# Design review: a nanobody against a polyhydroxyalkanoic acid system protein

Target, a polyhydroxyalkanoic acid system protein (possibly one domain of it) from a Planctomycetaceae bacterium: MPAFNAETPHVLGQSEAVERLKSFVDNIREQFKEQVSEMNGEWDDSSLQFSLTTYGFTITGTLNVEDNRVHVDGQLPFAAVAFRGKIQQAIEQELSRALA

Starting nanobody: QVQLQESGGGLVQPGGSLRLSCAASGSNFTINAAGWYRQAPGKQREPVAISYKDVPPQYAEPVKGRFTISRDNAQNKVYLQMNSLKPEDTAVYYCWLRLSGGEPGSWGQGTQVTVSS

A model of the two together, with the target as the first chain:
Amino acid sequence: MPAFNAETPHVLGQSEAVERLKSFVDNIREQFKEQVSEMNGEWDDSSLQFSLTTYGFTITGTLNVEDNRVHVDGQLPFAAVAFRGKIQQAIEQELSRALA
Amino acid sequence: QVQLQESGGGLVQPGGSLRLSCAASGSNFTINAAGWYRQAPGKQREPVAISYKDVPPQYAEPVKGRFTISRDNAQNKVYLQMNSLKPEDTAVYYCWLRLSGGEPGSWGQGTQVTVSS
């Protein structure tokens, strides 16, 4: 399965970053209703196991919150491989906004 | 593969200033995110300044108002202007870049900053 990753540094510390991202995830469907049709996730302490459907592609993975960065390791369907770079950039940009 | 080279570190008195520079060399990349990190002896590496396109720069609380991150995308350089330096700013400073193309972020080798009388 094709892999992707995203990495977003932050200066918040783990606890504040988790709080921001829980809020971001809770509102992602409404905030991006033109792009995101489904978002499911389960938090385990500072890790989120997620499934996100965007433009008909379902992306899955794990988001890990650390004291100094957020790191996503995920998988995307073969049909989306050509968009891996754009997907990674979009994820990083929105995480950067949520953590700013 | 991108190579990062920091420069501008050194010994400076408290209250002094330094400008760190990070030059990226390699082929066919754009810089999506840039950061400066530091690591003091016996401590974990921590971010001090972060720049992402179209997002306000972020600074760690101890350096707010004293440090400024900037980028020159035409020259593939990232800078950290450090003013009003304090002994607690003593650390190895690392440049970190996240590039287009999906590769993990790249680190420089680090440059020592020592703030001492």

The site combined a target strand (N5 to P9), a helix face (Q88 to L99) and the loop residues H10, V11, N68 and A100. The nanobody's CDR2 lay against the helix and target P9 and H10, its CDR3 met the strand and target E92, and its framework residue P47 rested on target V11 and N68.

Every structure and binding outcome here was computed, not measured. Numbering is sequential along each chain rather than by an antibody scheme, and all substitutions were in the binder.

## Step 1: I50Y/D54N

In CDR2, I50 packed against target P9 and H10, while the backbone of D54 hydrogen-bonded to target R97. Replacing both was expected to hurt binding. The variant could not be placed reliably. Tyrosine may have crowded the isoleucine's space, but the loss of charge at 54 could also have contributed.

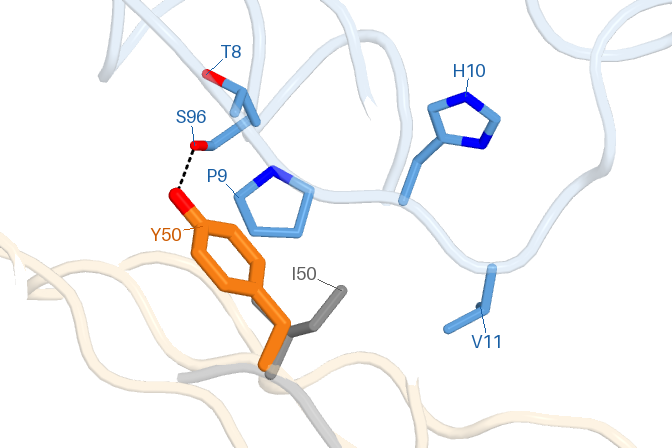
I50Y near target P9, H10 and V11, with the old side chain gray, the new one orange and target residues blue. These views use one predicted model apiece and draw its polar contacts as dashes; the text counts only contacts that most of the models share.

## Step 2: Y52I/R98Y

Y52 in CDR2 lay along target E92, Q93 and S96 and hydrogen-bonded to the target's Q89 backbone. R98 in CDR3 hydrogen-bonded to target N5 and formed a salt bridge with E92. This pair was expected to hurt badly. No dependable binding mode emerged, and with both an aromatic ring and a charge removed, neither substitution could be singled out.

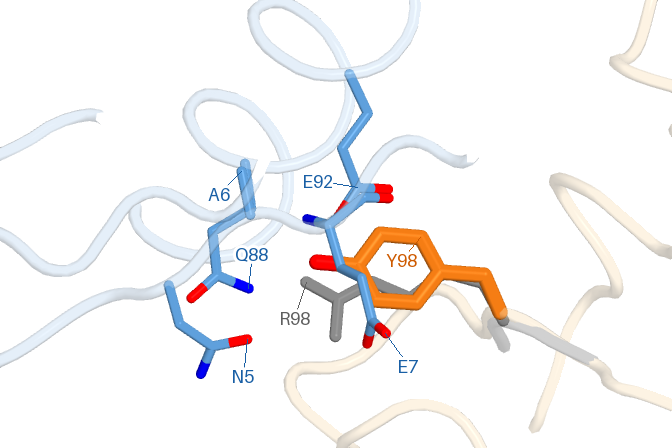
R98Y laid onto the earlier design's pose, near target N5, E7 and E92.

## Step 3: R98M

Here the binder's R98, partner of target N5 and E92, was replaced alone. Methionine was expected to hurt severely, and its complex remained uncertain. It is long and flexible but uncharged, which suggested that length alone was not enough beside the target's acidic E7 and E92.

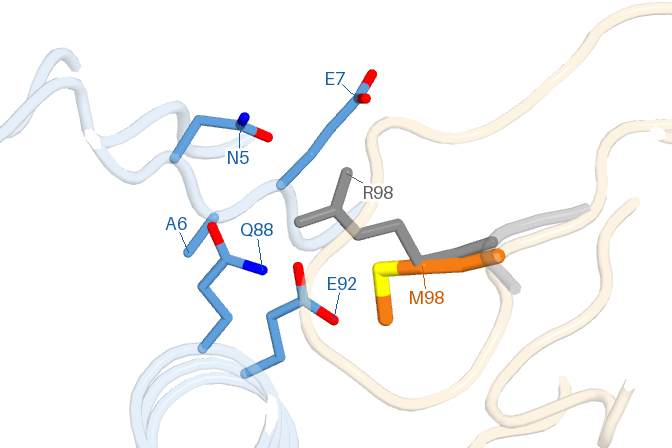
R98M laid onto the earlier design's pose, near target N5, E7 and E92.

## Step 4: V55G

V55 in CDR2 rested on target S96 and R97. Removing its side chain was expected to make little difference, so the starting design stayed. Glycine made no lasting contact, but binder Y52 gained a hydrogen bond to the target's P9 backbone, and binder R98 gained a salt bridge with target E7 while losing its packing on E92. These shifts may have offset the missing valine.

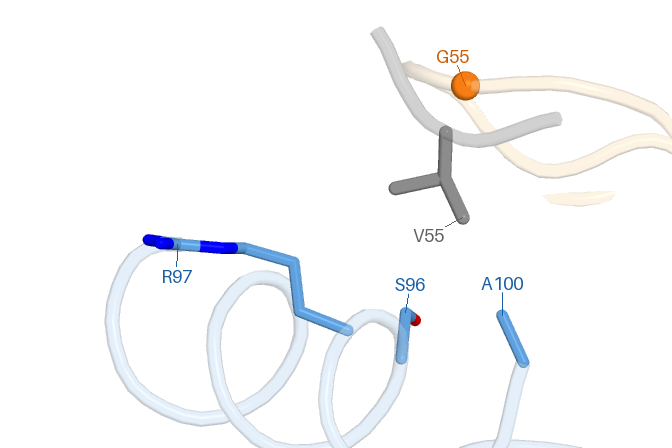
V55G near target S96, R97 and A100.

## Step 5: D54E

Binder D54 held target R97 through its own backbone. Lengthening the acidic side chain left predicted binding about the same and was not kept. Glutamate only grazed target Q93 and R97, so the backbone bond apparently counted for little.

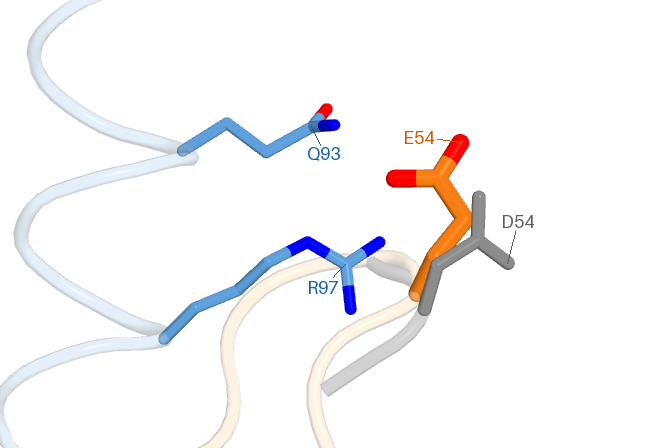
D54E near target Q93 and R97.

## Step 6: N32Y/Q58A

N32 in CDR1 only brushed target Q89, and Q58 in CDR2 packed on target A100. Together the substitutions were expected to help, and this became the best design so far. Y32 lightly touched target E92, A58 still met target A100, and binder Y52 gained packing on A100 and a hydrogen bond to the target's P9 backbone. The smaller residue at 58 may have let CDR2 settle closer, though neither substitution was tested alone.

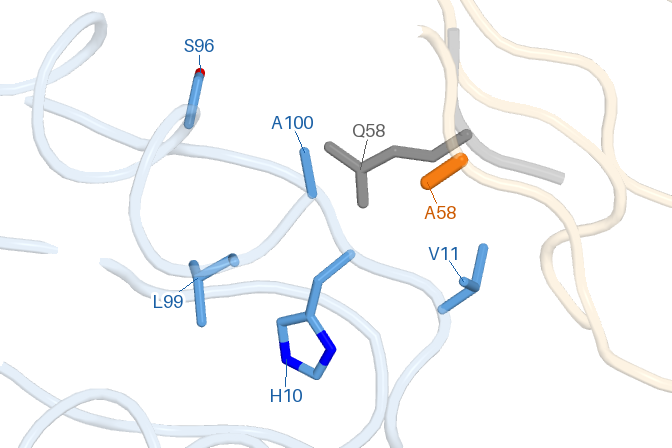
Q58A near target S96, L99 and A100.

## Step 7: R98K

Binder R98 now formed salt bridges with target E7 and E92 and hydrogen-bonded to the E7 backbone. Lysine was expected to help and was carried forward. It kept only the E92 bridge, while binder D54 gained a hydrogen bond to target Q93 and the backbone of binder G102 gained one to E92. Unlike methionine, lysine preserved the charge, and its smaller tip may have let CDR3 sit better against the helix.

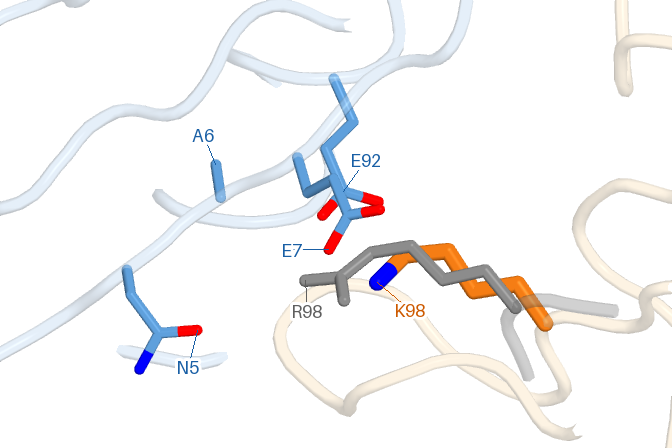
R98K near target E7 and E92.

## Step 8: V55G/K98R

In the best design so far, V55 packed on target S96, R97 and A100, and K98 paired with target E92. The double substitution was expected to hurt greatly. Arginine regained target E7, but glycine held nothing and binder G102 lost its bond to E92. Undoing step 7 probably explained part of the drop. Valine, dispensable earlier, may also have mattered more now that it reached A100.

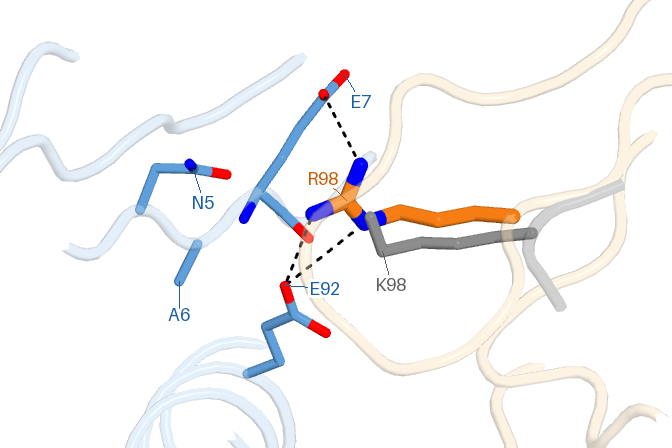
K98R near target E7 and E92.

## Step 9: Y52W/K98D

Binder Y52 packed on target P9, S96 and A100 and hydrogen-bonded to the P9 backbone, while binder K98 bridged to target E92. These replacements were expected to hurt heavily, and no trustworthy complex was found. Aspartate would likely be repelled by the target's glutamates, so the result said little about tryptophan itself.

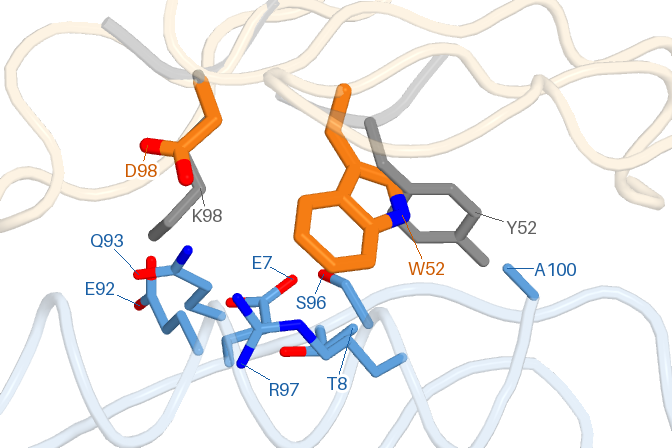
Y52W/K98D laid onto the earlier design's pose, near target E7, E92 and S96.

## Step 10: Y52Q

This step changed only binder Y52, which spanned target P9, S96 and A100. Glutamine was expected to hurt sharply. It hydrogen-bonded to target S96 but reached neither P9 nor A100. Binder D54 also lost target Q93, and binder V55 lost A100. A flexible amide seemed a poor replacement for a ring linking strand and helix.

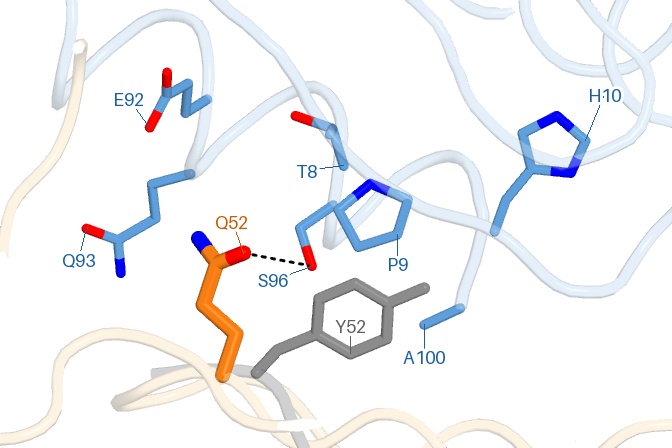
Y52Q near target P9, S96 and A100.

## Step 11: Y52N

Asparagine was next to replace the tyrosine between target P9 and the helix. It too was expected to hurt a great deal. N52 packed on and hydrogen-bonded to target S96 alone, binder D54 and V55 lost the same contacts as in step 10, and binder Y32 slid from target E92 to Q89. The short side chain probably could not span the gap.

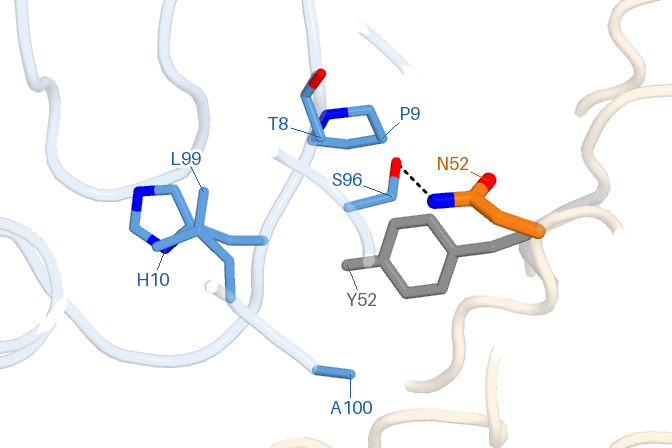
Y52N near target P9, S96 and A100.

## Step 12: I50L/Y52N

Binder I50 packed on target P9, H10 and V11, next to Y52 and its hold on P9, S96 and A100. The pair was expected to hurt, though less than Y52N alone. Leucine kept the isoleucine's contacts, N52 touched only target S96, and binder A60 gained target V11. Leucine thus seemed to soften the loss of tyrosine, but it was never tried with Y52 present.

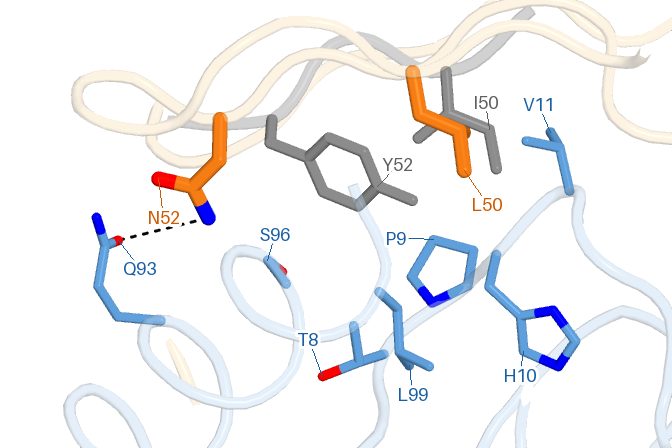
I50L/Y52N near target P9, H10, V11 and S96.

## Step 13: Y52S

Serine kept a hydroxyl at binder position 52 without the ring that had packed on target P9, S96 and A100. It was expected to hurt. S52 hardly reached target S96, and binder D54 and V55 again lost target Q93 and A100, respectively. The contacts did not explain why serine cost less than either amide alone.

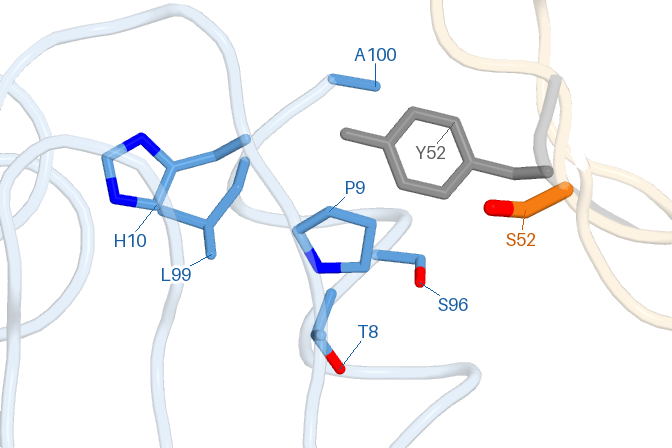
Y52S near target P9, S96 and A100.

## Step 14: Y32K

In the best design so far, Y32 packed on target E92 and hydrogen-bonded to the target's Q89 backbone. Lysine was expected to hurt. It merely skimmed Q89 and formed no salt bridge with E92. The ring's flat surface apparently suited this part of the helix better than an added charge.

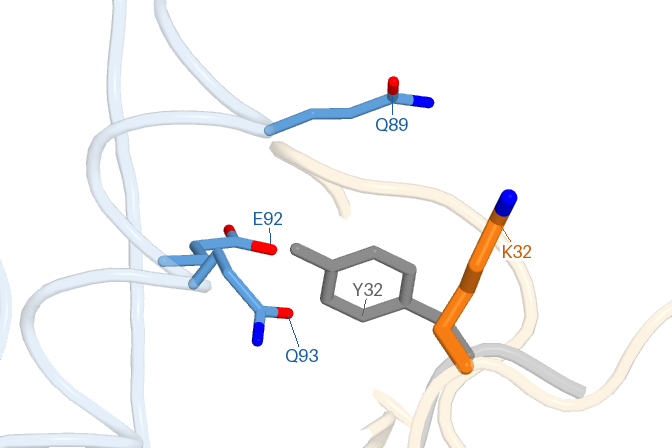
Y32K near target Q89, E92 and Q93.

## Step 15: A33I

A33 in CDR1 had no consistent contact with the target. Isoleucine was expected to help, giving a new best design so far. It packed on target P9, plausibly filling spare room with nonpolar surface, and binder Y32 gained hydrogen bonding to target Q93. The backbone of binder K53 took over Q93 from binder D54, and binder V55 left target S96. Those latter shifts also occurred with Y32K, so they were unlikely to explain the gain.

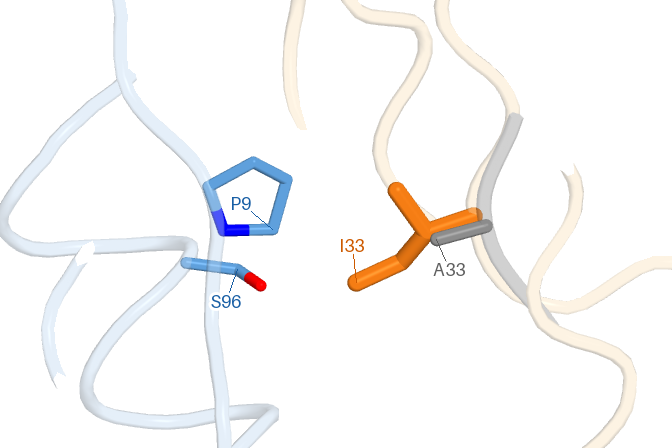
A33I near target P9 and S96.

## Step 16: Y32I/Y52H

Binder Y32 now packed on target E92 and hydrogen-bonded to Q93. Binder Y52 packed on target T8, S96 and A100 and bonded to the P9 backbone. Exchanging both tyrosines was expected to hurt. I32 made only glancing contact with target Q89 and E92, while H52 packed on Q93 and S96 without reaching the strand. Either shorter side chain could have been responsible.

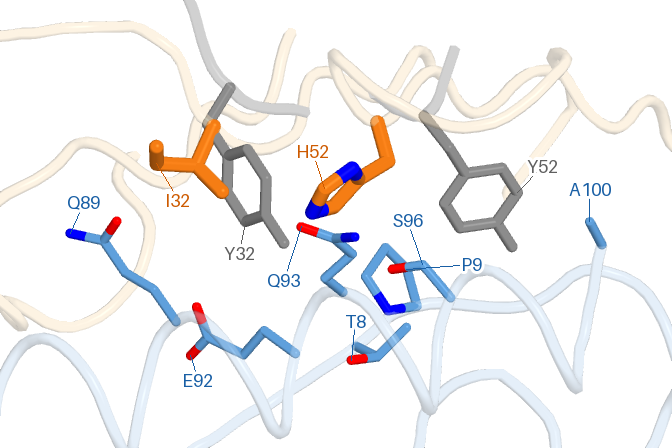
Y32I/Y52H near target P9, E92, Q93 and S96.

## Step 17: Y52R

Arginine replaced binder Y52 at its contacts with target T8, P9, S96 and A100. The expectation was that it would hurt badly. R52 kept the bond to the target's P9 backbone and hydrogen-bonded to T8 and S96, but packed only on S96. Binder Y32 and K53 lost hydrogen bonds to target Q93, and binder A58 lost target A100. Reach and hydrogen bonding apparently could not replace the ring's fit.

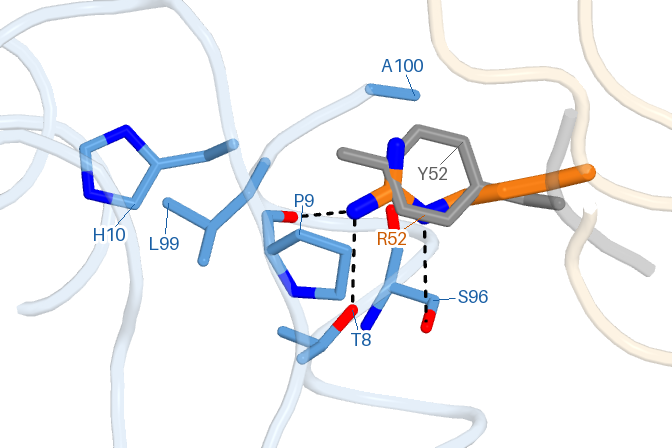
Y52R near target T8, P9, S96 and A100.

## Step 18: Y52T/A58F

Binder Y52 linked the target's strand and helix, and binder A58 shared its contact with target A100. Substituting both was expected to hurt severely. The variant had no convincing placement. Threonine probably left a gap and phenylalanine may have crowded A100, but their effects could not be separated.

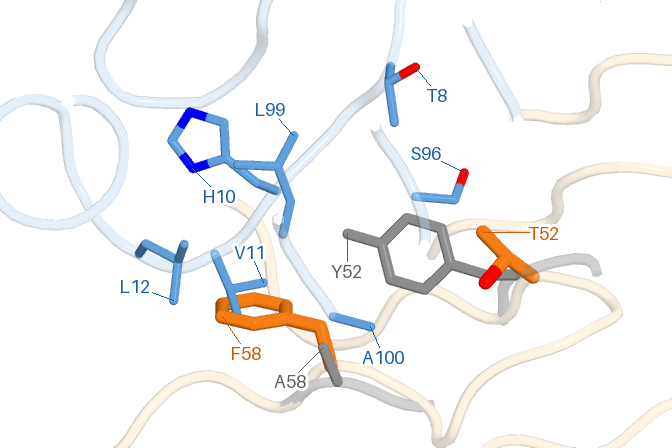
Y52T/A58F laid onto the earlier design's pose, near target T8, S96 and A100.

## The resulting design and what the target favors

The best design overall came from step 15 and carried N32Y/A33I/Q58A/R98K. It was predicted to bind far better than the starting nanobody, with a confidently modelled interface.

Its sequence: QVQLQESGGGLVQPGGSLRLSCAASGSNFTIYIAGWYRQAPGKQREPVAISYKDVPPAYAEPVKGRFTISRDNAQNKVYLQMNSLKPEDTAVYYCWLKLSGGEPGSWGQGTQVTVSS

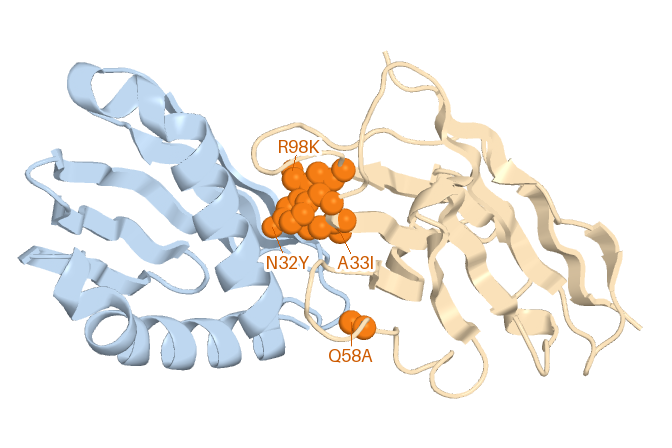
The whole final complex, with the target pale blue, the binder pale orange and side chains that differ from the start as orange spheres.

The predictions favored tyrosine at binder position 52, packing on target T8, S96 and A100 while hydrogen-bonding to the P9 backbone. Every variant that replaced it fared worse, although several carried another substitution. They also favored a positive charge at binder 98 facing target E92, with lysine ahead of arginine, and tyrosine at binder 32 against target E92 and Q93.

Around target P9, the models favored nonpolar packing from binder I33, supported by I50 and W96. Binder V55 and a small residue at 58 covered target A100, though the evidence for both came from paired substitutions. Aspartate and glutamate served about equally at binder 54 in the starting design.

The predictions argued against removing or reversing the charge at binder 98, trading the ring at 52 for a polar or charged side chain, and placing lysine at 32. More tentatively, they disfavored aromatic bulk at binder 50 and 58. Extra hydrogen bonds or salt bridges did not by themselves improve predicted binding, which seemed to depend more on a close fit across both strand and helix.